The nanobody covers a largely helical surface on a bacterial UPF0033 domain-containing protein, where a tryptophan sits among charged and polar side chains.

Target sequence: MVEVDVRGLSCPIPVVKTKKAMEQNPGQTLAVLTDNETSRENVSRLAENWGYQVQVEKVAGGYRLLLTPNKS

Starting nanobody: QVQLVESGGGLVQAGGSLRLSCTASGRPISDYNVAWFRQAPGKERDRVSAISDSGLLTWYHDSVKGRFTISRDNAKNTVYLQMNSLKPEDTAVYYCAATDDDGLIYESEAEYWGQGTQVTVSS

Computed backbone of the complex, before any changes:
């Protein structure tokens, strides 16, 4: 599982890093660590736009997003 | 400011193929994520397929998976939609749209649109 830590980063960097991780790891599940609502929302929208399913888990200090690529 | 022009639409029998082209001018297509949308008469415009600016991410609506292929040729400043095994329900005006925002290829957030090209699939 590929982990992407975007805590402490400002818009648009969380989306940029997540998109790069998606491009570099095709077909793999990503775990994205965020520390605010804006990053959670923007990373979720990015993932959904490219066909990933998003599971959000609230954790200490923010959110852990599990991005699962759809088959085929 | 980028301008987009679609081409390649037409009338085709069911089971046939067409290739749509979206050619950019004014700015390089490589700067943009590009999506194809379609709108049938009396229906809302739907996103059909998308390709990232790098070309490394693609997306397909379930209704076209396995039949349509999106690709880009940055040297020709063009994004293509290869449409195989066409069905009458694919009949629509097809639009290409572009944005340089990494998270945003929805209709409401695409900044640049082509004029549309008609695709008609007869039974």
């Amino acid at each position: 599982m590929v982990e992407v830590d975007v805590r402490g980063l400002s818009c648009p960097i969380p989306v940029v890093k997540t998109k790069k991780a998606m491009e570099q790891n095709p077909g793999q599940t990503l775990a994205v660590l965020t520390d605010n609502e804006t990053s959670r929302e923007n990373v979720s929208r990015l993932a959904e736009n490219w066909g990933y399913q998003v599971q959000v888990e609230k954790v200490a200090g923010g959110y852990r997003l599990l991005l699962t690529p759809n088959k085929s | 400011q980028v301008q987009l022009v679609e081409s390649g639409g037409g009338l085709v029998q069911a089971g046939g193929s067409l290739r749509l082209s979206c050619t950019a001018s004014g700015r390089p297509i490589s700067d943009y994520n590009v999506a194809w949308f379609r709108q049938a008469p009396g229906k809302e415009r739907d996103r059909v397929s998308a390709i990232s600016d790098s070309g490394l991410l693609t997306w397909y609506h379930d209704s076209v998976k396995g039949r349509f292929t999106i690709s880009r040729d940055n040297a020709k400043n063009t994004v293509y939609l290869q449409m195989n095994s066409l069905k009458p329900e694919d009949t629509a005006v097809y639009y290409c749209a572009a944005t340089d925002d990494d998270g945003l290829i929805y209709e409401s957030e695409a900044e640049y649109w082509g004029q549309g090209t008609q695709v008609t699939v007869s039974s």

All structures and outcomes here are computed, with nothing measured at the bench. Numbering runs sequentially along each chain, not by an antibody scheme, and residues belong to the binder unless marked as the target's.

At the start, A50, S52, L57 and W59 of the CDR2 loop gather around target W50. N33 and D53 engage target K19, S54 hydrogen-bonds to target E23, framework R47 reaches the backbone of target N49, and E109 pairs with target R45. Each trial is compared with the baseline, the best design so far.

## Trial 1: Neighbors in CDR3

G103 grazes target V15, and L104 has no steady partner. What do G103->T and L104->G do?

They are predicted to leave stability about the same, so neither is kept. T103 rests against target V15 and N42, and both new residues make backbone hydrogen bonds to target N49, yet these contacts bring no clear gain.

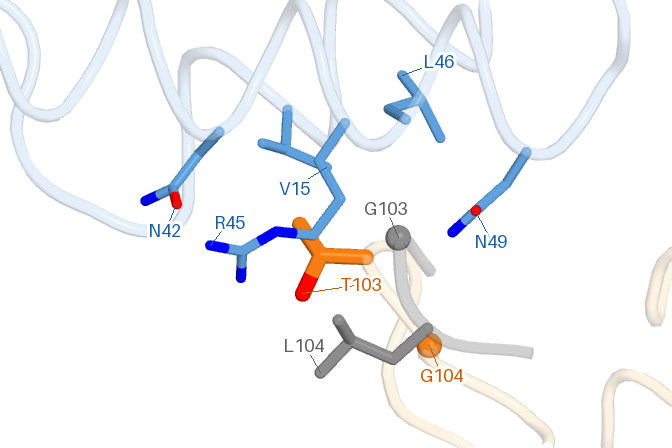
G103->T and L104->G near target V15, N42 and N49, with old side chains gray, new ones orange and target residues blue. In every panel, a dashed line is a polar contact in that particular model; the text follows the consensus of the predictions, so the two can differ.

## Trial 2: Aspartates and leucines

D53 forms a salt bridge with target K19, L56 leans on target E23, D102 skims target V15, V16 and K19, and L104 lacks a partner. What follows from D53->S, L56->S, D102->E and L104->A?

The set is predicted to destabilize the complex and is dropped. S52 and S56 gain hydrogen bonds to target E23, but S53, E102 and A104 make only faint contacts. The lost salt bridge may be the cost.

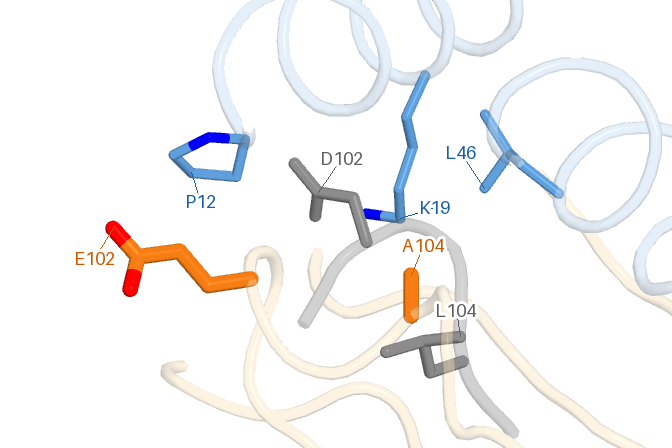
D102->E and L104->A near target P12, K19 and L46, with the old binder laid onto the new pose.

## Trial 3: Prolines in the loops

S52 lies against target W50, S54 bonds to target E23, I105 brushes target N49, and E109 pairs with target R45. How do S52->P, S54->G, I105->D and E109->P fare?

They are predicted to destabilize the complex greatly and are discarded. No reliable binding arrangement emerges. Proline restricts the backbone and glycine loosens it, so altered loop shapes may compound the removal of polar partners.

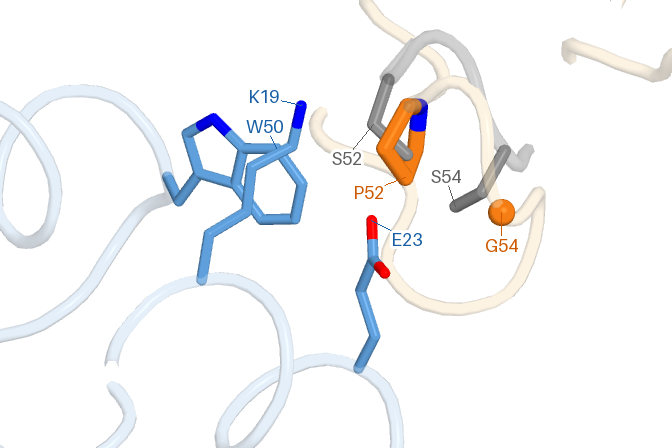
S52->P and S54->G beside target K19, E23 and W50.

## Trial 4: Valine in CDR1

N33 hydrogen-bonds to target K19. What happens with N33->V?

This change is predicted to destabilize the complex, so N33 stays. Valine settles against target W50 but cannot accept a hydrogen bond from lysine, suggesting that the polar link is worth more than the added packing.

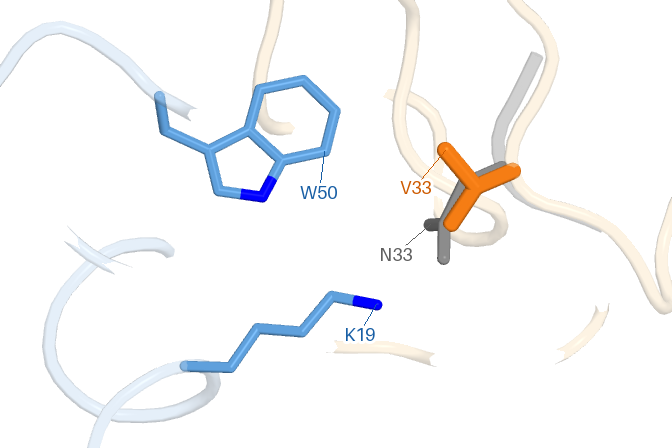
N33->V beside target K19 and W50.

## Trial 5: Smaller side chains

L56 rests on target E23, while I105 just reaches target N49. Do L56->G and I105->S matter?

Predicted stability hardly moves, and the starting design remains the baseline. Both positions lose contact, perhaps offset by S52 bonding to target E23 and Y106 meeting target W50.

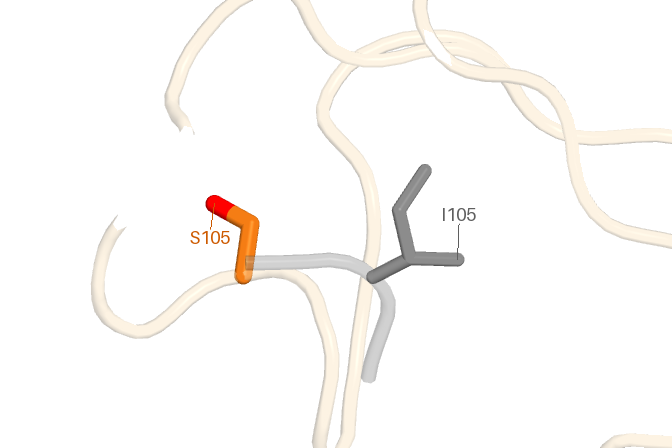
I105->S, with the old binder laid onto the new pose and no target residue near enough to draw.

## Trial 6: Across CDR2 and CDR3

L56 contacts target E23, G103 grazes target V15, L104 has no steady partner, and Y106 skims target R45 and N49. What comes of L56->G, G103->A, L104->G and Y106->R?

Together they are predicted to stabilize the complex, and all enter the baseline. A103 nestles against target L46, its backbone bonding to target N49 and W50. R106 hydrogen-bonds to target N49 despite the like charge of target R45 nearby. D101 gains a salt bridge to that arginine, and D102 meets target V16. CDR3 probably seats better as a whole, though no single change can be credited.

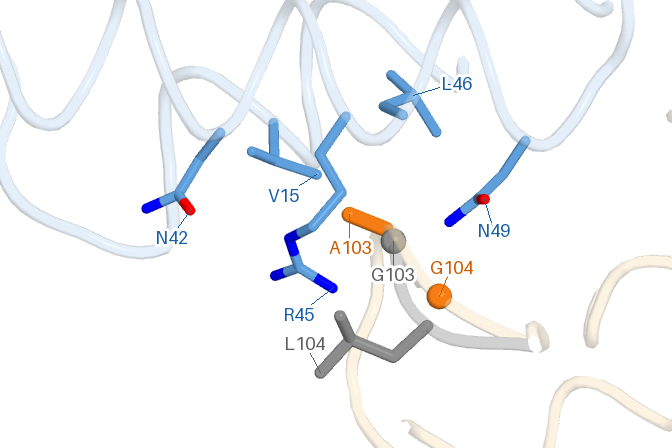
G103->A and L104->G among target V15, N42, R45, L46 and N49.

## Trial 7: The far end of CDR3

Neither A110 nor E111 steadily touches the target. What do A110->M and E111->K do?

The pair is predicted to stabilize the complex and is carried forward. Neither new residue makes steady contact either. I105 now lies against target N49, while R47 and R106 lose their hydrogen bonds to it. These contacts do not explain the gain.

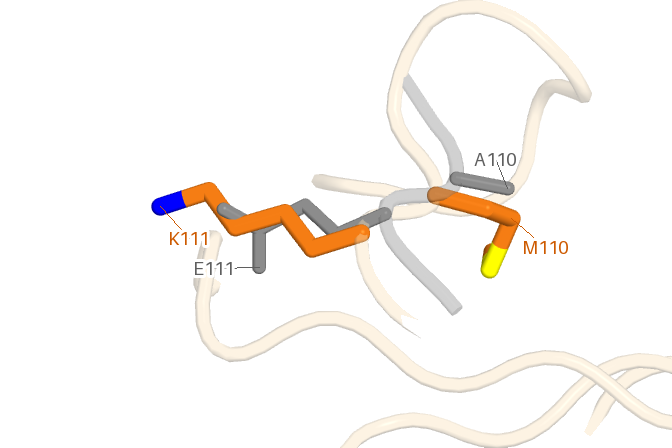
A110->M and E111->K, with no target residue near enough to draw.

## Trial 8: All three loops

N33 and D53 hold target K19, A103 bonds through its backbone to target N49 and W50, and G104 brushes that same helix. How do N33->T, D53->N, A103->S and G104->Y fare?

They are predicted to destabilize the complex severely, and the baseline stands. T33 loses the bond to target K19, N53 trades its salt bridge for a hydrogen bond, and S103 lacks the backbone bonds. Y104 presses on target R45, which loses D101. Several weakened polar links probably add up.

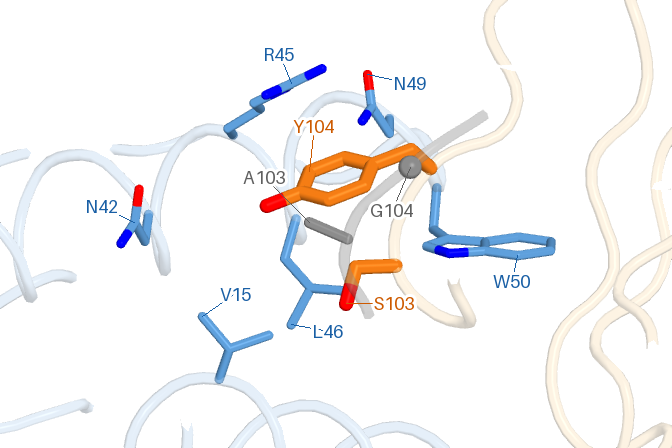
A103->S and G104->Y near target R45, L46, N49 and W50.

## Trial 9: Serine at 105

I105 now lies against target N49 and W50. What does I105->S do on its own?

Here it is predicted to stabilize the complex, and it joins the baseline. Serine keeps contact with target W50 and hydrogen-bonds to the backbone of target N49, while R47 and R106 regain their bonds to that residue. A small hydroxyl seems to suit this spot. In trial 5 the same serine found no partner, perhaps because the loop sat differently.

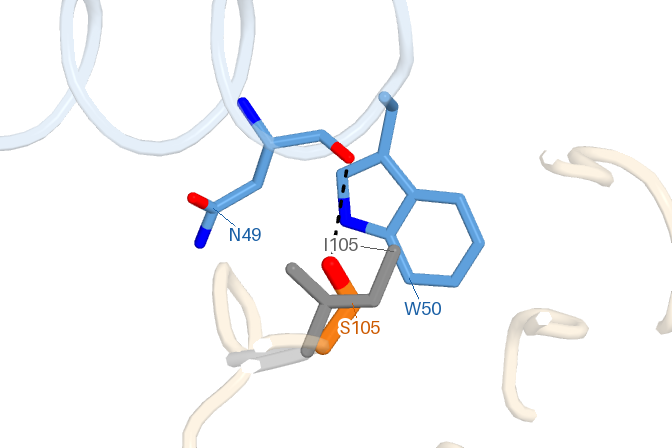
I105->S beside target N49 and W50.

## Trial 10: Arginine in CDR2

S54 hydrogen-bonds to target E23. What is the effect of S54->R?

The complex is predicted to be about as stable as before, so S54 stays. Arginine lies along target E23 without forming a salt bridge and approaches the positive target K20, so packing and repulsion may cancel.

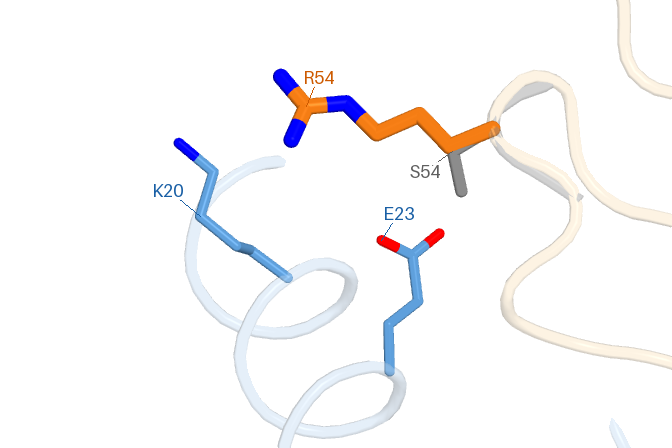
S54->R near target K20 and E23.

## Trial 11: Close chemical relatives

S105 bonds to the backbone of target N49, and E109 engages target R45 and N49. What about S105->T with E109->D?

These changes are predicted to destabilize the complex and are set aside. T105 keeps its hydrogen bond and D109 its salt bridge, but the shorter acid loses target N49, and A103 loses its backbone bond to target W50. Exact reach appears to matter.

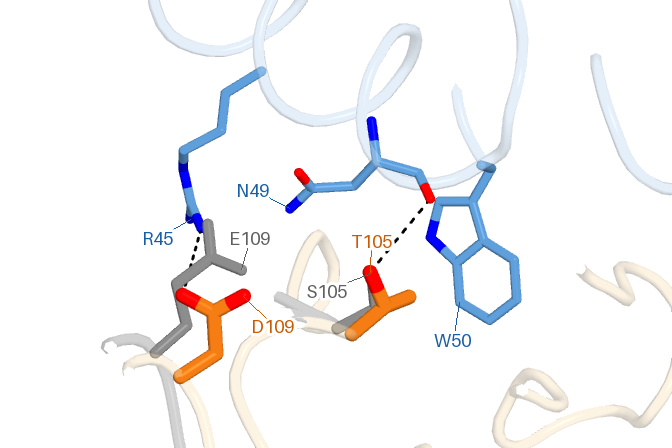
S105->T and E109->D beside target R45, N49 and W50.

## Trial 12: Tryptophan and lysine

I51 scarcely meets target W50, while R106 hydrogen-bonds to target N49. What follows from I51->W and R106->K?

The combination is predicted to destabilize the complex sharply and is dropped. The binder cannot be placed with confidence. Tryptophan might distort CDR2, or lysine might fail to reproduce arginine's bonding.

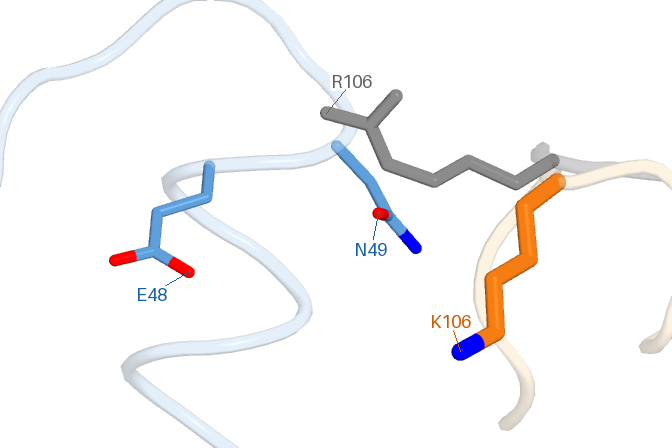
R106->K near target E48 and N49, with the variant laid onto the earlier design's pose.

## Trial 13: Earlier residues and a charge reversal

A103 rests on target L46, S105 and R106 bond to target N49, and E109 pairs with target R45. How do A103->G, S105->I, R106->Y and E109->R fare?

They are predicted to destabilize the complex greatly, and none is kept. Y106 bonds to target R45 and N49, but the hydrogen bonds from 103 and 105 vanish. R109 puts positive charge beside target R45, which loses its bridges to both 101 and 109. Repulsion and poorer loop fit probably combine.

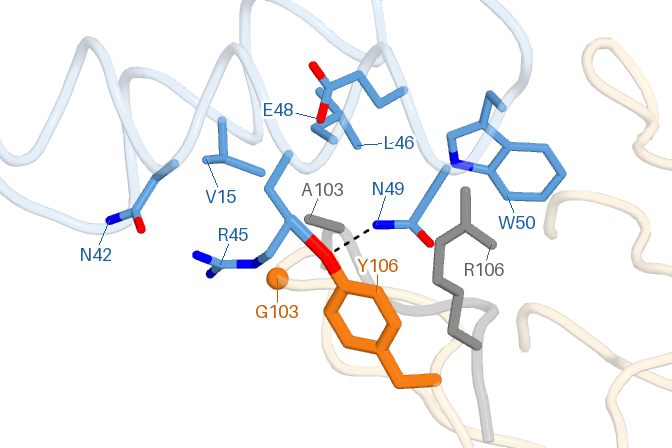
A103->G and R106->Y near target R45, L46, N49 and W50.

## Trial 14: A pair of tyrosines

N33 touches target K19 and W50, and I51 grazes the latter. What do N33->Y and I51->Y bring?

This pair is predicted to destabilize the complex strongly, leaving the baseline in place. Y33 still bonds to target K19, but D102 loses its hold on target V16 and K19, and S52 its bond to target E23. The added bulk may displace neighboring loops.

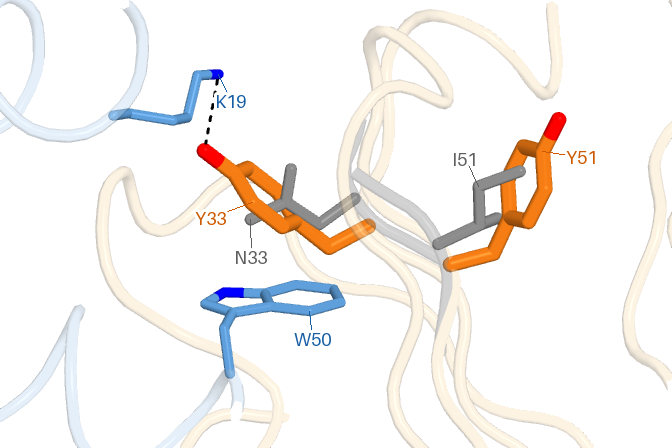
N33->Y and I51->Y beside target K19 and W50.

## Trial 15: A ring at 57

L57 sits against target M22, E23 and W50. What happens with L57->Y?

Alone, it is predicted to destabilize the complex greatly, so leucine stays. Tyrosine keeps those partners and adds target K19, while S52 loses its bond to target E23. The contacts hardly explain so large an effect, though a rigid ring may fit less well than branched leucine.

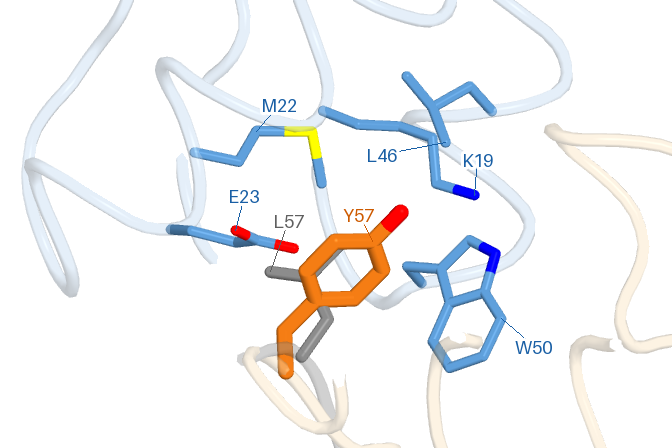
L57->Y among target K19, M22, E23, L46 and W50.

## Trial 16: An acid at 51

I51 makes only glancing contact with target W50. Does I51->D matter?

Little changes in predicted stability, and I51 is retained. Aspartate is just as peripheral, which may explain the tolerance. S52 again loses its bond to target E23, so that loss alone is unlikely to account for trials 14 and 15.

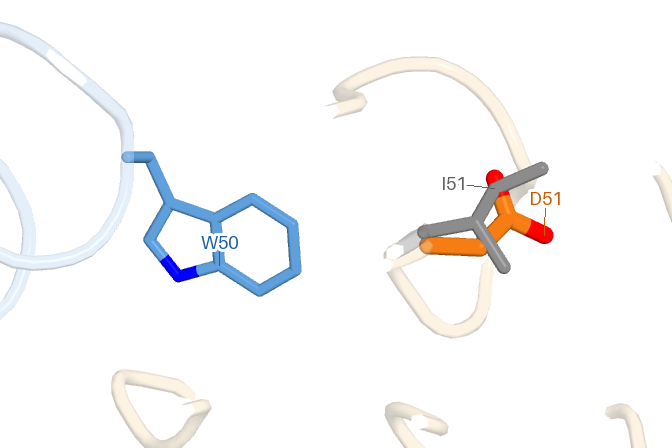
I51->D near target W50.

## Trial 17: A ring at 105

S105 touches target W50 and bonds to the backbone of target N49. How does S105->Y fare?

Tyrosine is predicted to destabilize the complex severely and is not adopted. It leans on target N49 without the hydrogen bond, and A103 loses its backbone bond to target W50. The ring probably holds its hydroxyl too far out and crowds the loop.

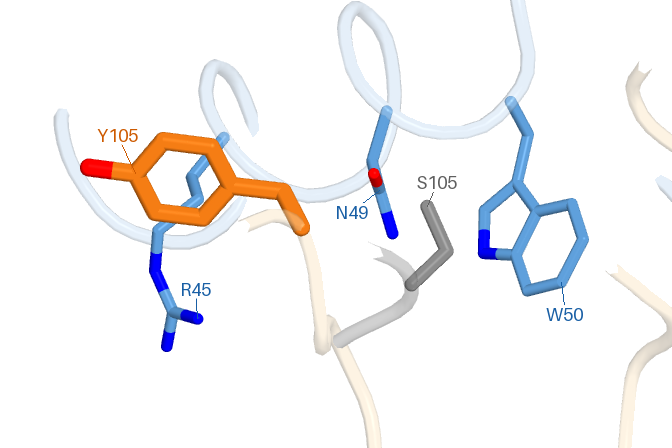
S105->Y beside target R45, N49 and W50.

## Trial 18: Glycine and glutamate

S52 contacts target E23 and W50, while A103 engages target L46, N49 and W50. What results from S52->G and A103->E?

Together they are predicted to destabilize the complex sharply, and both are dropped. E103 preserves alanine's contacts and adds target V15, but G52 nearly leaves the interface. Lost packing at 52, a charge against nonpolar side chains at 103, or both could be responsible.

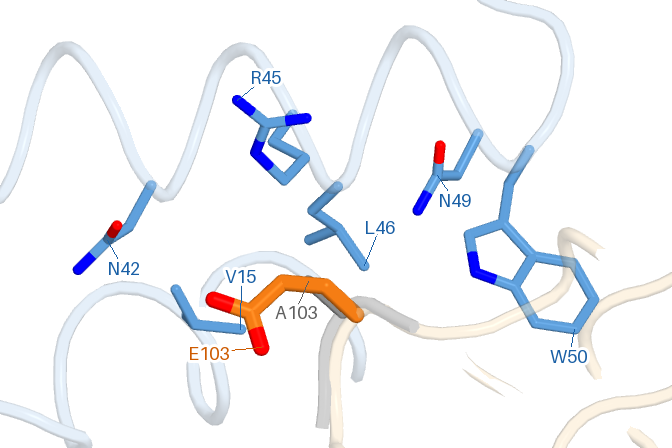
A103->E near target V15, L46, N49 and W50.

## Trial 19: Charge and size

N33 and the D102 backbone bond to target K19, I51 skims target W50, and S105 bonds to target N49. What do N33->R, I51->V, D102->S and S105->G do?

The set is predicted to destabilize the complex greatly and is discarded. Those hydrogen bonds all disappear, although R33 still rests on target W50. Adding positive charge and removing an acid near target K19 is plausibly unfavorable, and G105 has no hydroxyl to offer.

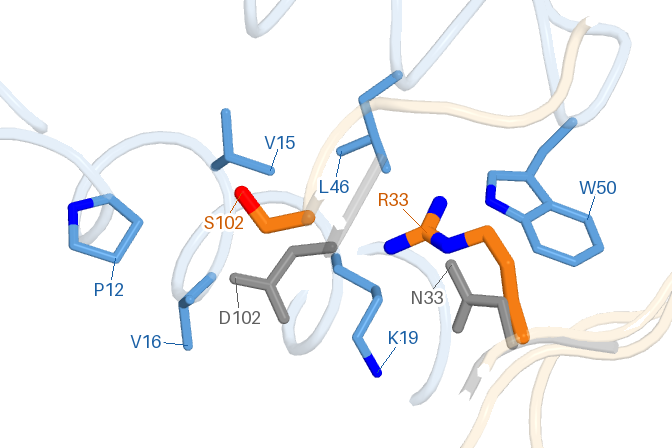
D102->S and N33->R near target V15, V16, K19 and W50.

## What the target wants

The best design is the baseline from trial 9, carrying L56->G, G103->A, L104->G, I105->S, Y106->R, A110->M and E111->K. Together these changes are predicted to stabilize the complex greatly relative to the start, and the interface is modelled with confidence.

Final nanobody: QVQLVESGGGLVQAGGSLRLSCTASGRPISDYNVAWFRQAPGKERDRVSAISDSGGLTWYHDSVKGRFTISRDNAKNTVYLQMNSLKPEDTAVYYCAATDDDAGSRESEMKYWGQGTQVTVSS

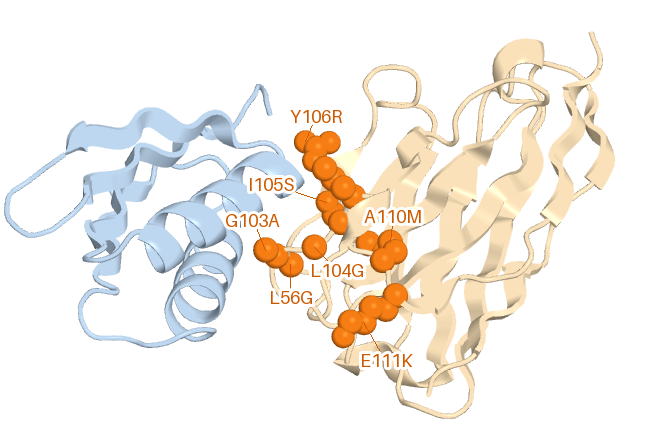
The whole final complex, with the target pale blue, the binder pale orange and side chains that differ from the start as orange spheres.

The predictions favor enclosing target W50 with A50, S52, L57 and W59, and meeting target K19 with asparagine at 33 and an acid at 53. In CDR3 they favor alanine at 103 against target L46, serine at 105 and arginine at 106 bonding to target N49, and the acids D101 and E109 facing target R45. Single changes directly support N33, L57 and S105, while the other preferences rest on grouped changes or modelled contacts. M110 and K111 are favored as a pair, for reasons the contacts leave open.

The predictions tolerate aspartate at 51 and arginine at 54. They argue against tyrosine at 57 or 105, valine at 33, and combinations that strip the acids from around target K19 and R45. Above all, they favor side chains sized to preserve the hydrogen bonds around target K19, N49 and W50 over those that simply touch more surface.